Sequence Variants of a Minibinder Against a Mycobacteriales ADP-Ribosyltransferase Domain-Containing Protein

The target, an ADP-ribosyltransferase domain-containing protein from Mycobacteriales or possibly one domain of it, had the sequence MAIARALDALNQALGKLPDHQGPVVRHTNLPEQELARYQPGQTVVETGFTSTTKNPNGASALFEGGSNVEFQIISKTGKDVSGLSKSPEEMEVLFRSGTPFACTQRWTDPATGRTFIRLVEQ

The starting design, an 89-residue minibinder, had the sequence QSEREYYADLVARIFLRIVDASDDEDARLDLFIPFAKVFDFLNNLFDADYDDDEVLEKVHELLRDILENNSDDIDQSLLSDDDLAFLNQ

Predicted complex (target, then binder):
Amino acid sequence: MAIARALDALNQALGKLPDHQGPVVRHTNLPEQELARYQPGQTVVETGFTSTTKNPNGASALFEGGSNVEFQIISKTGKDVSGLSKSPEEMEVLFRSGTPFACTQRWTDPATGRTFIRLVEQ
Amino acid sequence: QSEREYYADLVARIFLRIVDASDDEDARLDLFIPFAKVFDFLNNLFDADYDDDEVLEKVHELLRDILENNSDDIDQSLLSDDDLAFLNQ
């Protein structure tokens, strides 16, 4: 299958980059059905390539319309791609496809309606 | 095959042809990040309620951006007639 082969090739190539260990942040908009996948005590395996930043305030330039969710993630094997990115100021850390994350906390700010989800890479 | 599966398969085939044509591992890393982001976008489209015409238009835009921004690293003569027809829709 071409898709599976492409994901394997991407994972192999990204695996040559050094791991970033530590906190990263992702801001995004998710439909309610996807947001519901993240519950404390659950492990979620992400089939996409999760893009995050070391900037604790997030990469605001990527989400001009705001975001309904902030992921706070503890990385173990996320790859620092800033040296290869066209936008190195974003301090991007990219996770390979198939990375498992344990959800440890979830809460919603009642003032903004924004949901916060804490993940720990397994 | 559904249109979403077709788009994912087409992107994968284009990516694999470009990877197979490149012998420089450092240049391949520069190419891989944009494709990883395209696959992340397509993964979100599989979970989103998008109209098929909107999906096709967005995939065209992303693929053309990748090819134009990486023209020095990509030998476009490796693209098939079907790939070129899709990109020109």
């Amino acid at each position: 299958m071409a898709i599976a082969r492409a994901l394997d090739a991407l994972n192999q190539a990204l695996g040559k980059l050094p791991d970033h260990q530590g906190p990263v942040v992702r801001h995004t908009n998710l439909p309610e059905q996807e947001l519901a996948r993240y519950q404390p005590g659950q492990t979620v395996v992400e089939t996409g390539f999760t893009s995050t930043t070391k900037n604790p305030n997030g990469a605001s330039a990527l989400f001009e319309g705001g975001s309904n969710v902030e992921f706070q993630i503890i990385s173990k094997t996320g790859k620092d791609v800033s040296g290869l990115s066209k936008s190195p100021e974003e301090m991007e850390v990219l996770f390979r496809s198939g990375t498992p994350f344990a959800c440890t906390q979830r809460w919603t700010d009642p003032a903004t309606g924004r949901t916060f989800i804490r993940l720990v890479e397994q | 095959q559904s249109e979403r599966e077709y788009y994912a398969d087409l992107v994968a085939r284009i990516f694999l042809r470009i990877v197979d044509a490149s012998d420089d591992e450092d240049a391949r890393l520069d190419l891989f990040i944009p494709f990883a982001k395209v696959f992340d976008f397509l993964n979100n489209l599989f979970d989103a309620d998008y109209d098929d015409d909107e999906v096709l238009e967005k995939v065209h835009e992303l693929l053309r951006d990748i090819l134009e921004n990486n023209s020095d690293d990509i030998d476009q003569s490796l693209l098939s007639d079907d790939d070129l027809a899709f990109l020109n829709q």

The site centered on the target's N-terminal helix, from Ala2 to Leu17, together with nearby Phe49, Val81 and Leu84. The binder covered this largely nonpolar surface with its first two helices, while binder Glu25 and Lys37 formed salt bridges with target Lys16 and Glu92. All structures and binding effects described here were computed, and none has been tested by experiment. Each variant was built on and compared with the reference, the best design up to that point, and mutations always refer to the binder.

F32S+I33V+D82E had much weaker predicted binding than the starting design. In the second helix, binder Phe32 had rested on target Leu10 and Ala13, and Ile33 on target Val81 and Leu84, whereas Asp82 had no consistent contact. The variant could not be placed reliably, plausibly because shrinking two adjacent hydrophobic side chains removed too much packing.

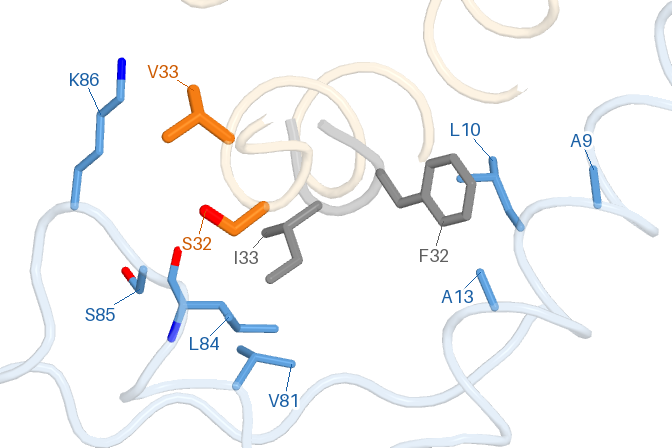
F32S+I33V overlaid on the reference pose near target Leu10, Ala13, Val81 and Leu84, with old side chains gray, new ones orange and target residues blue. Dashes in these pictures mark polar contacts in a single prediction; the text goes by what most predictions agree on, which may be fewer bonds.

A8R+D30L+D40G was computed to be unfavorable. Binder Ala8 had packed against target Ile3, and Asp40 against target Phe49, but arginine and glycine only grazed these partners. Leu30 remained as marginal to target Leu84 as aspartate had been, and binder Leu29 lost its packing there. Glycine may also have destabilized the second helix.

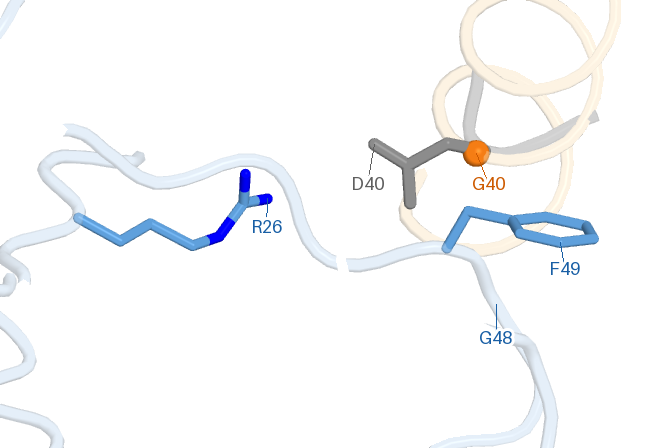
D40G beside target Arg26, Gly48 and Phe49.

Predicted binding was also weaker for F39L+D47N. The ring of binder Phe39 had joined target Ala6, Leu7, Leu10 and Phe49 in a hydrophobic cluster, while the smaller leucine merely brushed Ala6 and Leu10. Asn47 removed a like-charge pairing with target Glu34, along with the contact itself. Any electrostatic relief was probably outweighed by the lost packing.

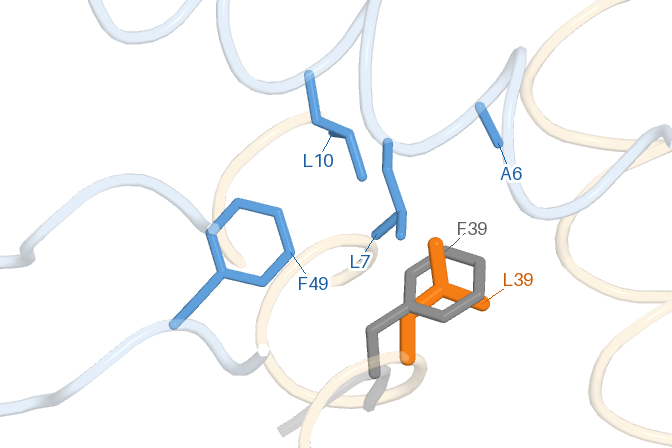
F39L among target Ala6, Leu7, Leu10 and Phe49.

R13E+D47E left predicted binding essentially unchanged. Binder position 13 lay only loosely against target Ala2 with either charge. Glu47 no longer met target Glu34 and instead skimmed target Thr28 and Asn29. Both positions appeared peripheral, and neither mutation was retained.

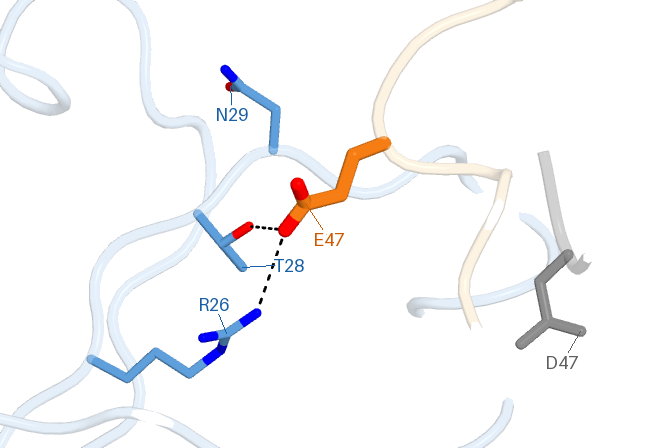
D47E near target Arg26, Thr28 and Asn29, with the old binder overlaid on the new pose.

F32M+F35I was computed to be strongly unfavorable. Binder Phe32 had covered target Leu10 and Ala13, with Phe35 at the fringe of Leu10, and no dependable pose emerged once both rings were gone. Since methionine and isoleucine are also nonpolar, shape presumably mattered as well as hydrophobicity.

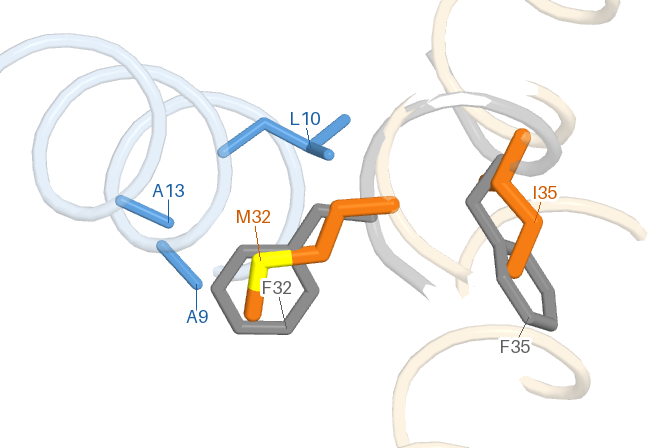
F32M+F35I facing target Ala9, Leu10 and Ala13.

For L29F+F39I, predicted binding was far weaker. Binder Leu29 had fitted among target Ala13, Leu17 and Leu84, and Phe39 had occupied the cluster around target Phe49. The variant's position was uncertain. A ring at 29 may have been too bulky, while the shorter, beta-branched isoleucine at 39 may have left a gap.

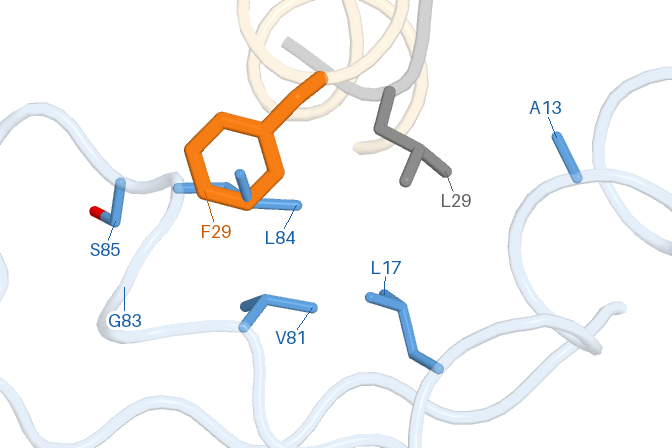
L29F overlaid on the reference pose near target Ala13, Leu17 and Leu84.

Y6F+F32S+L56R likewise gave much weaker predicted binding. No reliable complex was obtained. Of the replaced binder residues, only Phe32 had steadily touched the target, so a small polar serine opposite target Leu10 and Ala13 was again suspect. Arginine in the third helix could also have disturbed the fold.

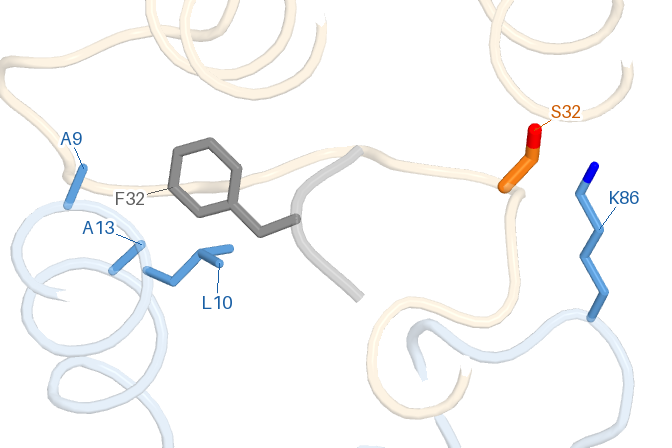
F32S overlaid on the reference pose near target Ala9, Leu10 and Ala13.

F15Y+E25Y was computed to be unfavorable. In the first helix, binder Tyr15 preserved the packing of phenylalanine on target Ala6, Ala9 and Leu10. Tyr25, however, gave up the salt bridge to target Lys16 and found no other partner, making it the likelier cause.

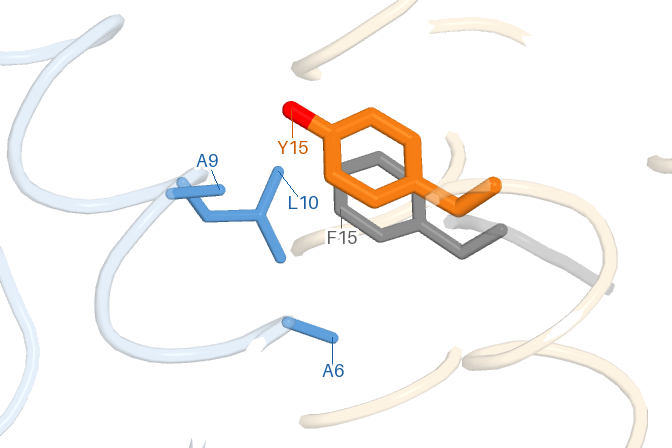
F15Y against target Ala6, Ala9 and Leu10.

With L29Y+D30L, predicted binding became much weaker. Binder Asp30 had only grazed target Leu84, whereas Leu29 had nestled between that residue and the target's N-terminal helix. As with phenylalanine at 29, the binder could not be positioned with confidence, consistent with a recess too tight for an aromatic ring.

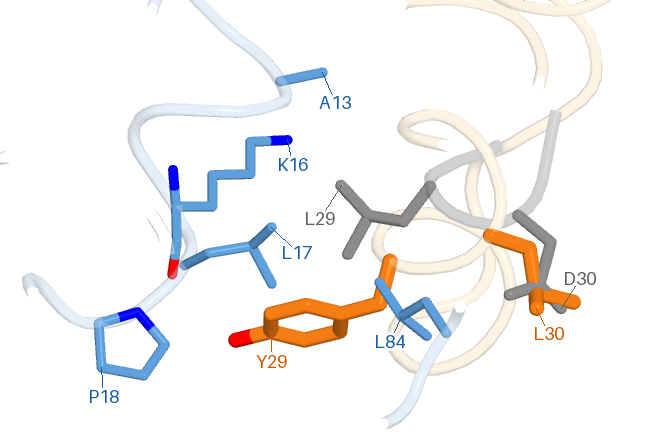
L29Y+D30L overlaid on the reference pose near target Ala13, Leu17 and Leu84.

R13Y+F35H+D47S was computed to be highly unfavorable. Binder Arg13 and Phe35 had lightly touched target Ala2 and Leu10, respectively, and Asp47 had lain against target Glu34. The variant had no trustworthy pose. Because positions 13 and 47 had already tolerated some change, the polar histidine near target Leu10 was a plausible, though unisolated, cause.

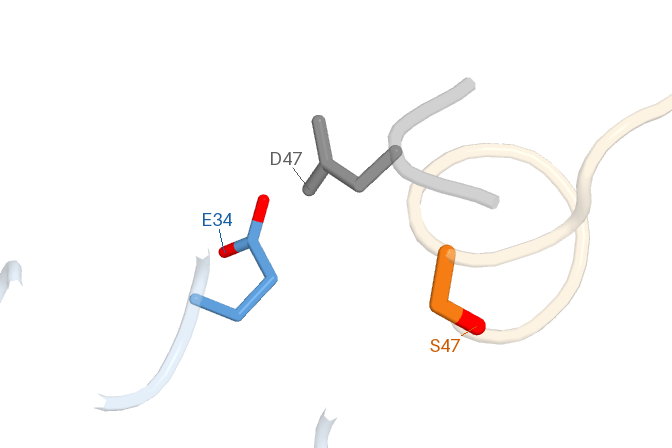
D47S near target Glu34.

Y50K+Q89N gave stronger predicted binding and became the reference. Both positions lay in binder loops and had no steady target contact before or after mutation. Binder Asn43 gained packing against target Thr47, its hydrogen-bond partner, but the contacts otherwise offered little explanation.

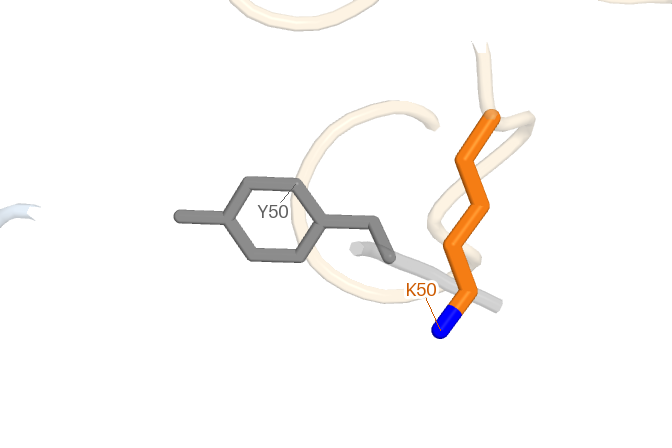
Y50K, with the old binder overlaid on the new pose and no target residue close enough to draw.

N44S+E57K was computed to be favorable and was carried forward in turn. These positions, in the binder's second and third helices, also stayed clear of the target. Binder Ala36 packed against target Leu10 in this model, although Asp47 came near the like charge of target Glu46. Any benefit was presumably indirect, perhaps through helix positioning or the binder's less negative charge.

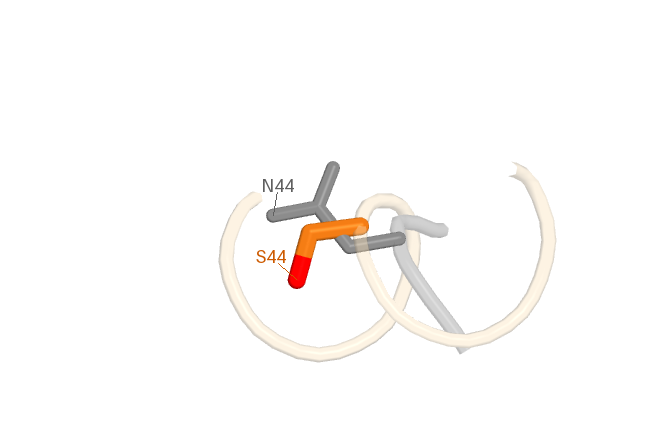
N44S, with no target residue close enough to draw.

Predicted binding was much weaker for A8Y+E25H. Binder Tyr8 still packed on target Ile3, as alanine had, but His25 lost the salt bridge to target Lys16. Elsewhere, binder Asp40 gained a salt bridge with target Arg26, and the hydrogen bond from binder Asn43 moved to the backbone of target Thr47. The result again suggested a need for the acid at 25, although bulk at 8 may have contributed.

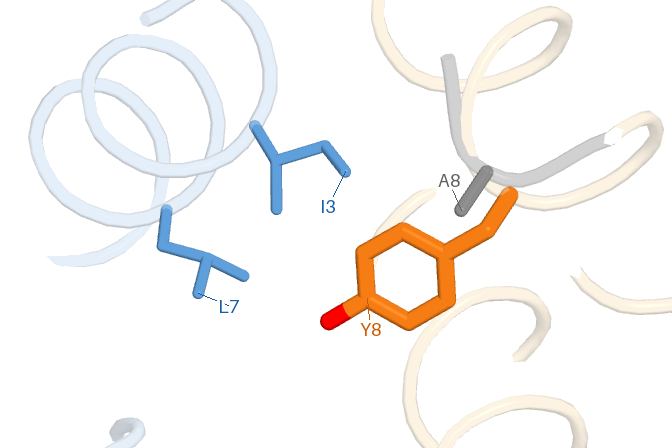
A8Y beside target Ile3 and Leu7.

D73G+L78I was computed to be strongly unfavorable. Neither binder position, one in the third helix and one in a loop, contacted the target in either design. Binder Ala36 lost its packing on target Leu10, and Asp47 moved away from target Glu46. These changes hardly explained so large an effect, which might instead have reflected glycine loosening the helix.

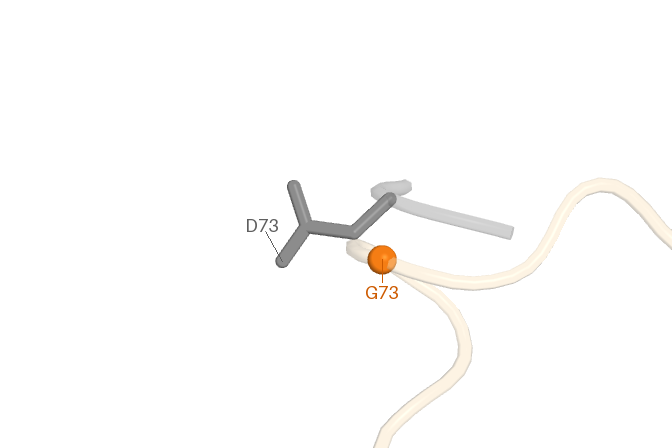
D73G, with no target residue close enough to draw.

F15Y+F32V+D40E had stronger predicted binding and became the new reference. Binder Tyr15 kept the packing on target Ala6, Ala9 and Leu10, while Val32 exchanged the phenylalanine's contacts with target Leu10 and Ala13 for one with Leu14. Glu40 retained the hydrogen bond that aspartate had been making to the backbone of target Phe49, no longer packed on that residue, and formed a salt bridge with target Arg26.

Around these mutations, binder Ile33 gained packing on target Ser85, and Phe35 settled onto target Leu10 as Ala36 left it. Binder Asp47 also withdrew from target Glu46. Compact, nonpolar valine may have allowed a repacking that serine and the longer methionine did not, and glutamate's extra reach plausibly suited Arg26. No single mutation could be credited.

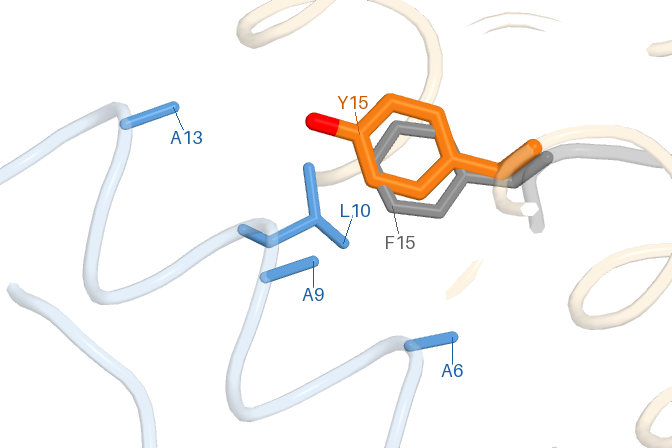
F15Y against target Ala6, Ala9, Leu10 and Ala13.

I33V+L63I+D82E was computed to be unfavorable. Binder Ile33 had spanned target Val81, Leu84 and Ser85, but valine, one carbon smaller, held only Val81. Positions 63 and 82 remained outside the interface. Binder Tyr15 and Phe35 lost packing on target Ala9 and Leu10, respectively. New contacts from binder Asp9 to target Ile3, and from binder Phe46 to target Leu30 and Pro31, apparently did not compensate.

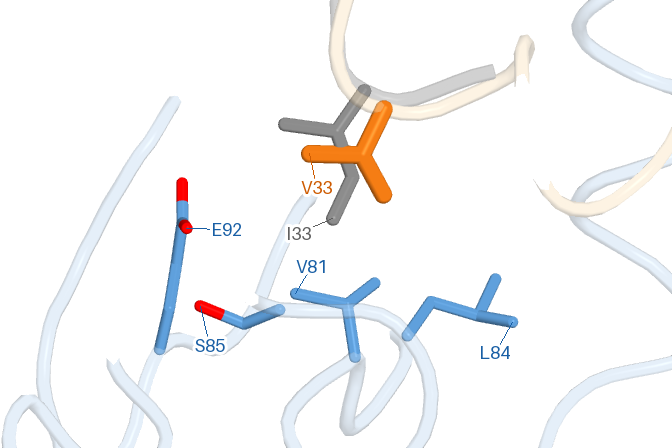
I33V near target Val81, Leu84 and Ser85.

V32S+N69D produced far weaker predicted binding. Binder Val32 had packed on target Leu14, whereas Asn69 had no steady partner. Like the earlier variants containing Ser32, this one could not be placed reliably, suggesting that position 32 could be small but needed to be nonpolar.

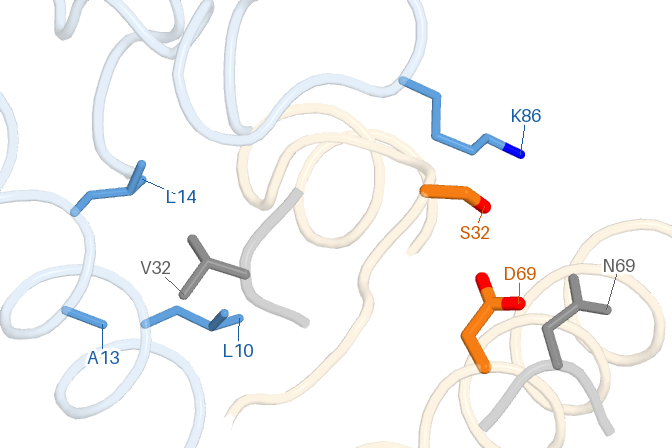
V32S+N69D overlaid on the reference pose, with target Leu10, Ala13 and Leu14.

Y15F+I33V+F41V was computed to be markedly unfavorable. Binder Phe15 lost target Ala9, and Val33 lost target Ser85. Although binder Val32 gained target Ala13, Phe35 left target Leu10, and Asn43 lost both its hydrogen bond to target Thr47 and its packing on Gly48. Position 41 had no steady target contact, so removing its ring may have acted through the binder's own packing.

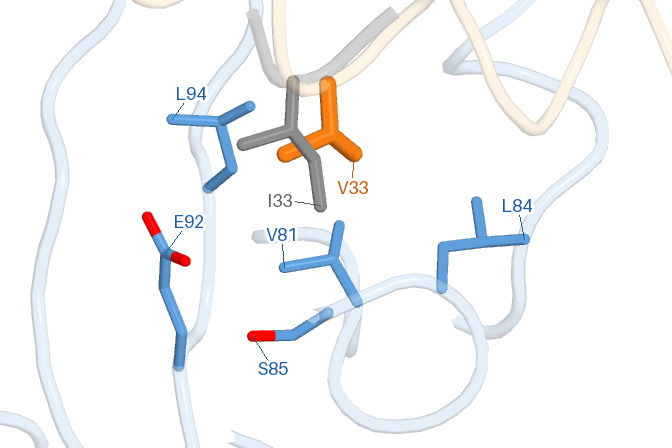
I33V near target Val81, Leu84, Ser85 and Leu94.

Predicted binding was much weaker for Y15F+L29K. Binder Phe15 reproduced the tyrosine's packing, but Lys29 only skimmed target Leu84, where leucine had packed on both it and Ala13. Binder Val32 picked up target Ala13, while Ile33 lost target Ser85. Placing a charge in this hydrophobic recess seemed the more probable cause.

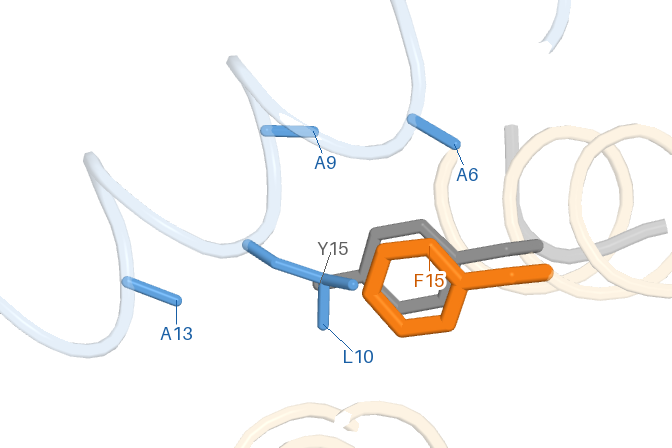
Y15F against target Ala6, Ala9, Leu10 and Ala13.

The best design overall carried F15Y+F32V+D40E+N44S+Y50K+E57K+Q89N. It had a confidently modeled interface and much stronger predicted binding than the starting design, and its sequence was QSEREYYADLVARIYLRIVDASDDEDARLDLVIPFAKVFEFLNSLFDADKDDDEVLKKVHELLRDILENNSDDIDQSLLSDDDLAFLNN

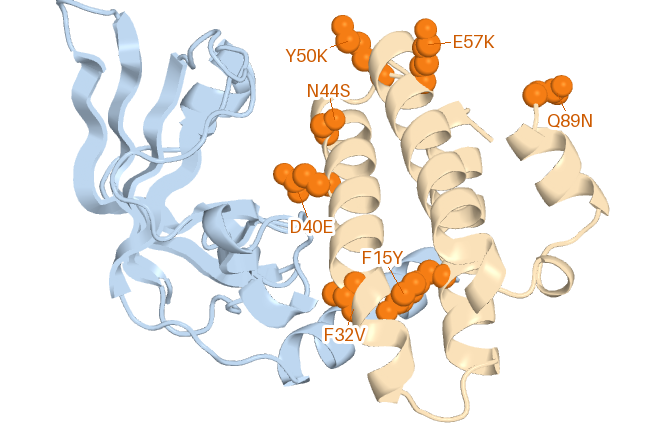
The final complex, with the target pale blue, the binder pale orange and side chains differing from the start shown as orange spheres.

Taken together, the predictions favored a closely fitted hydrophobic face, although every variant combined mutations and individual preferences remained inferences. On the binder's first helix, this meant small Ala8 and Ala12 against target Ile3, Leu16 against target Ala2, Arg5 and Ala6, and a ring at 15, tyrosine in the best design, over target Ala6, Ala9 and Leu10. On the second helix, they favored Leu29 between target Ala13 and Leu84, Ile33 across target Val81, Leu84 and Ser85, Phe35 on target Leu10, and Phe39 in the cluster around target Leu7 and Phe49. Position 32 suited phenylalanine or, alongside Tyr15 and Glu40, valine.

At the polar margins, the predictions favored binder Glu25 opposite target Lys16, Glu40 opposite target Arg26, and Asn43 hydrogen-bonded to target Thr47. They disfavored variants with serine or methionine at 32, a ring or lysine at 29, valine at 33, replacement of the phenylalanine at 35 or 39, bulk at 8, loss of the acid at 25, or glycine at helical positions 40 and 73. Removing the like-charge pairing at 47 brought no evident gain, while mutations away from the interface shifted predicted binding in both directions.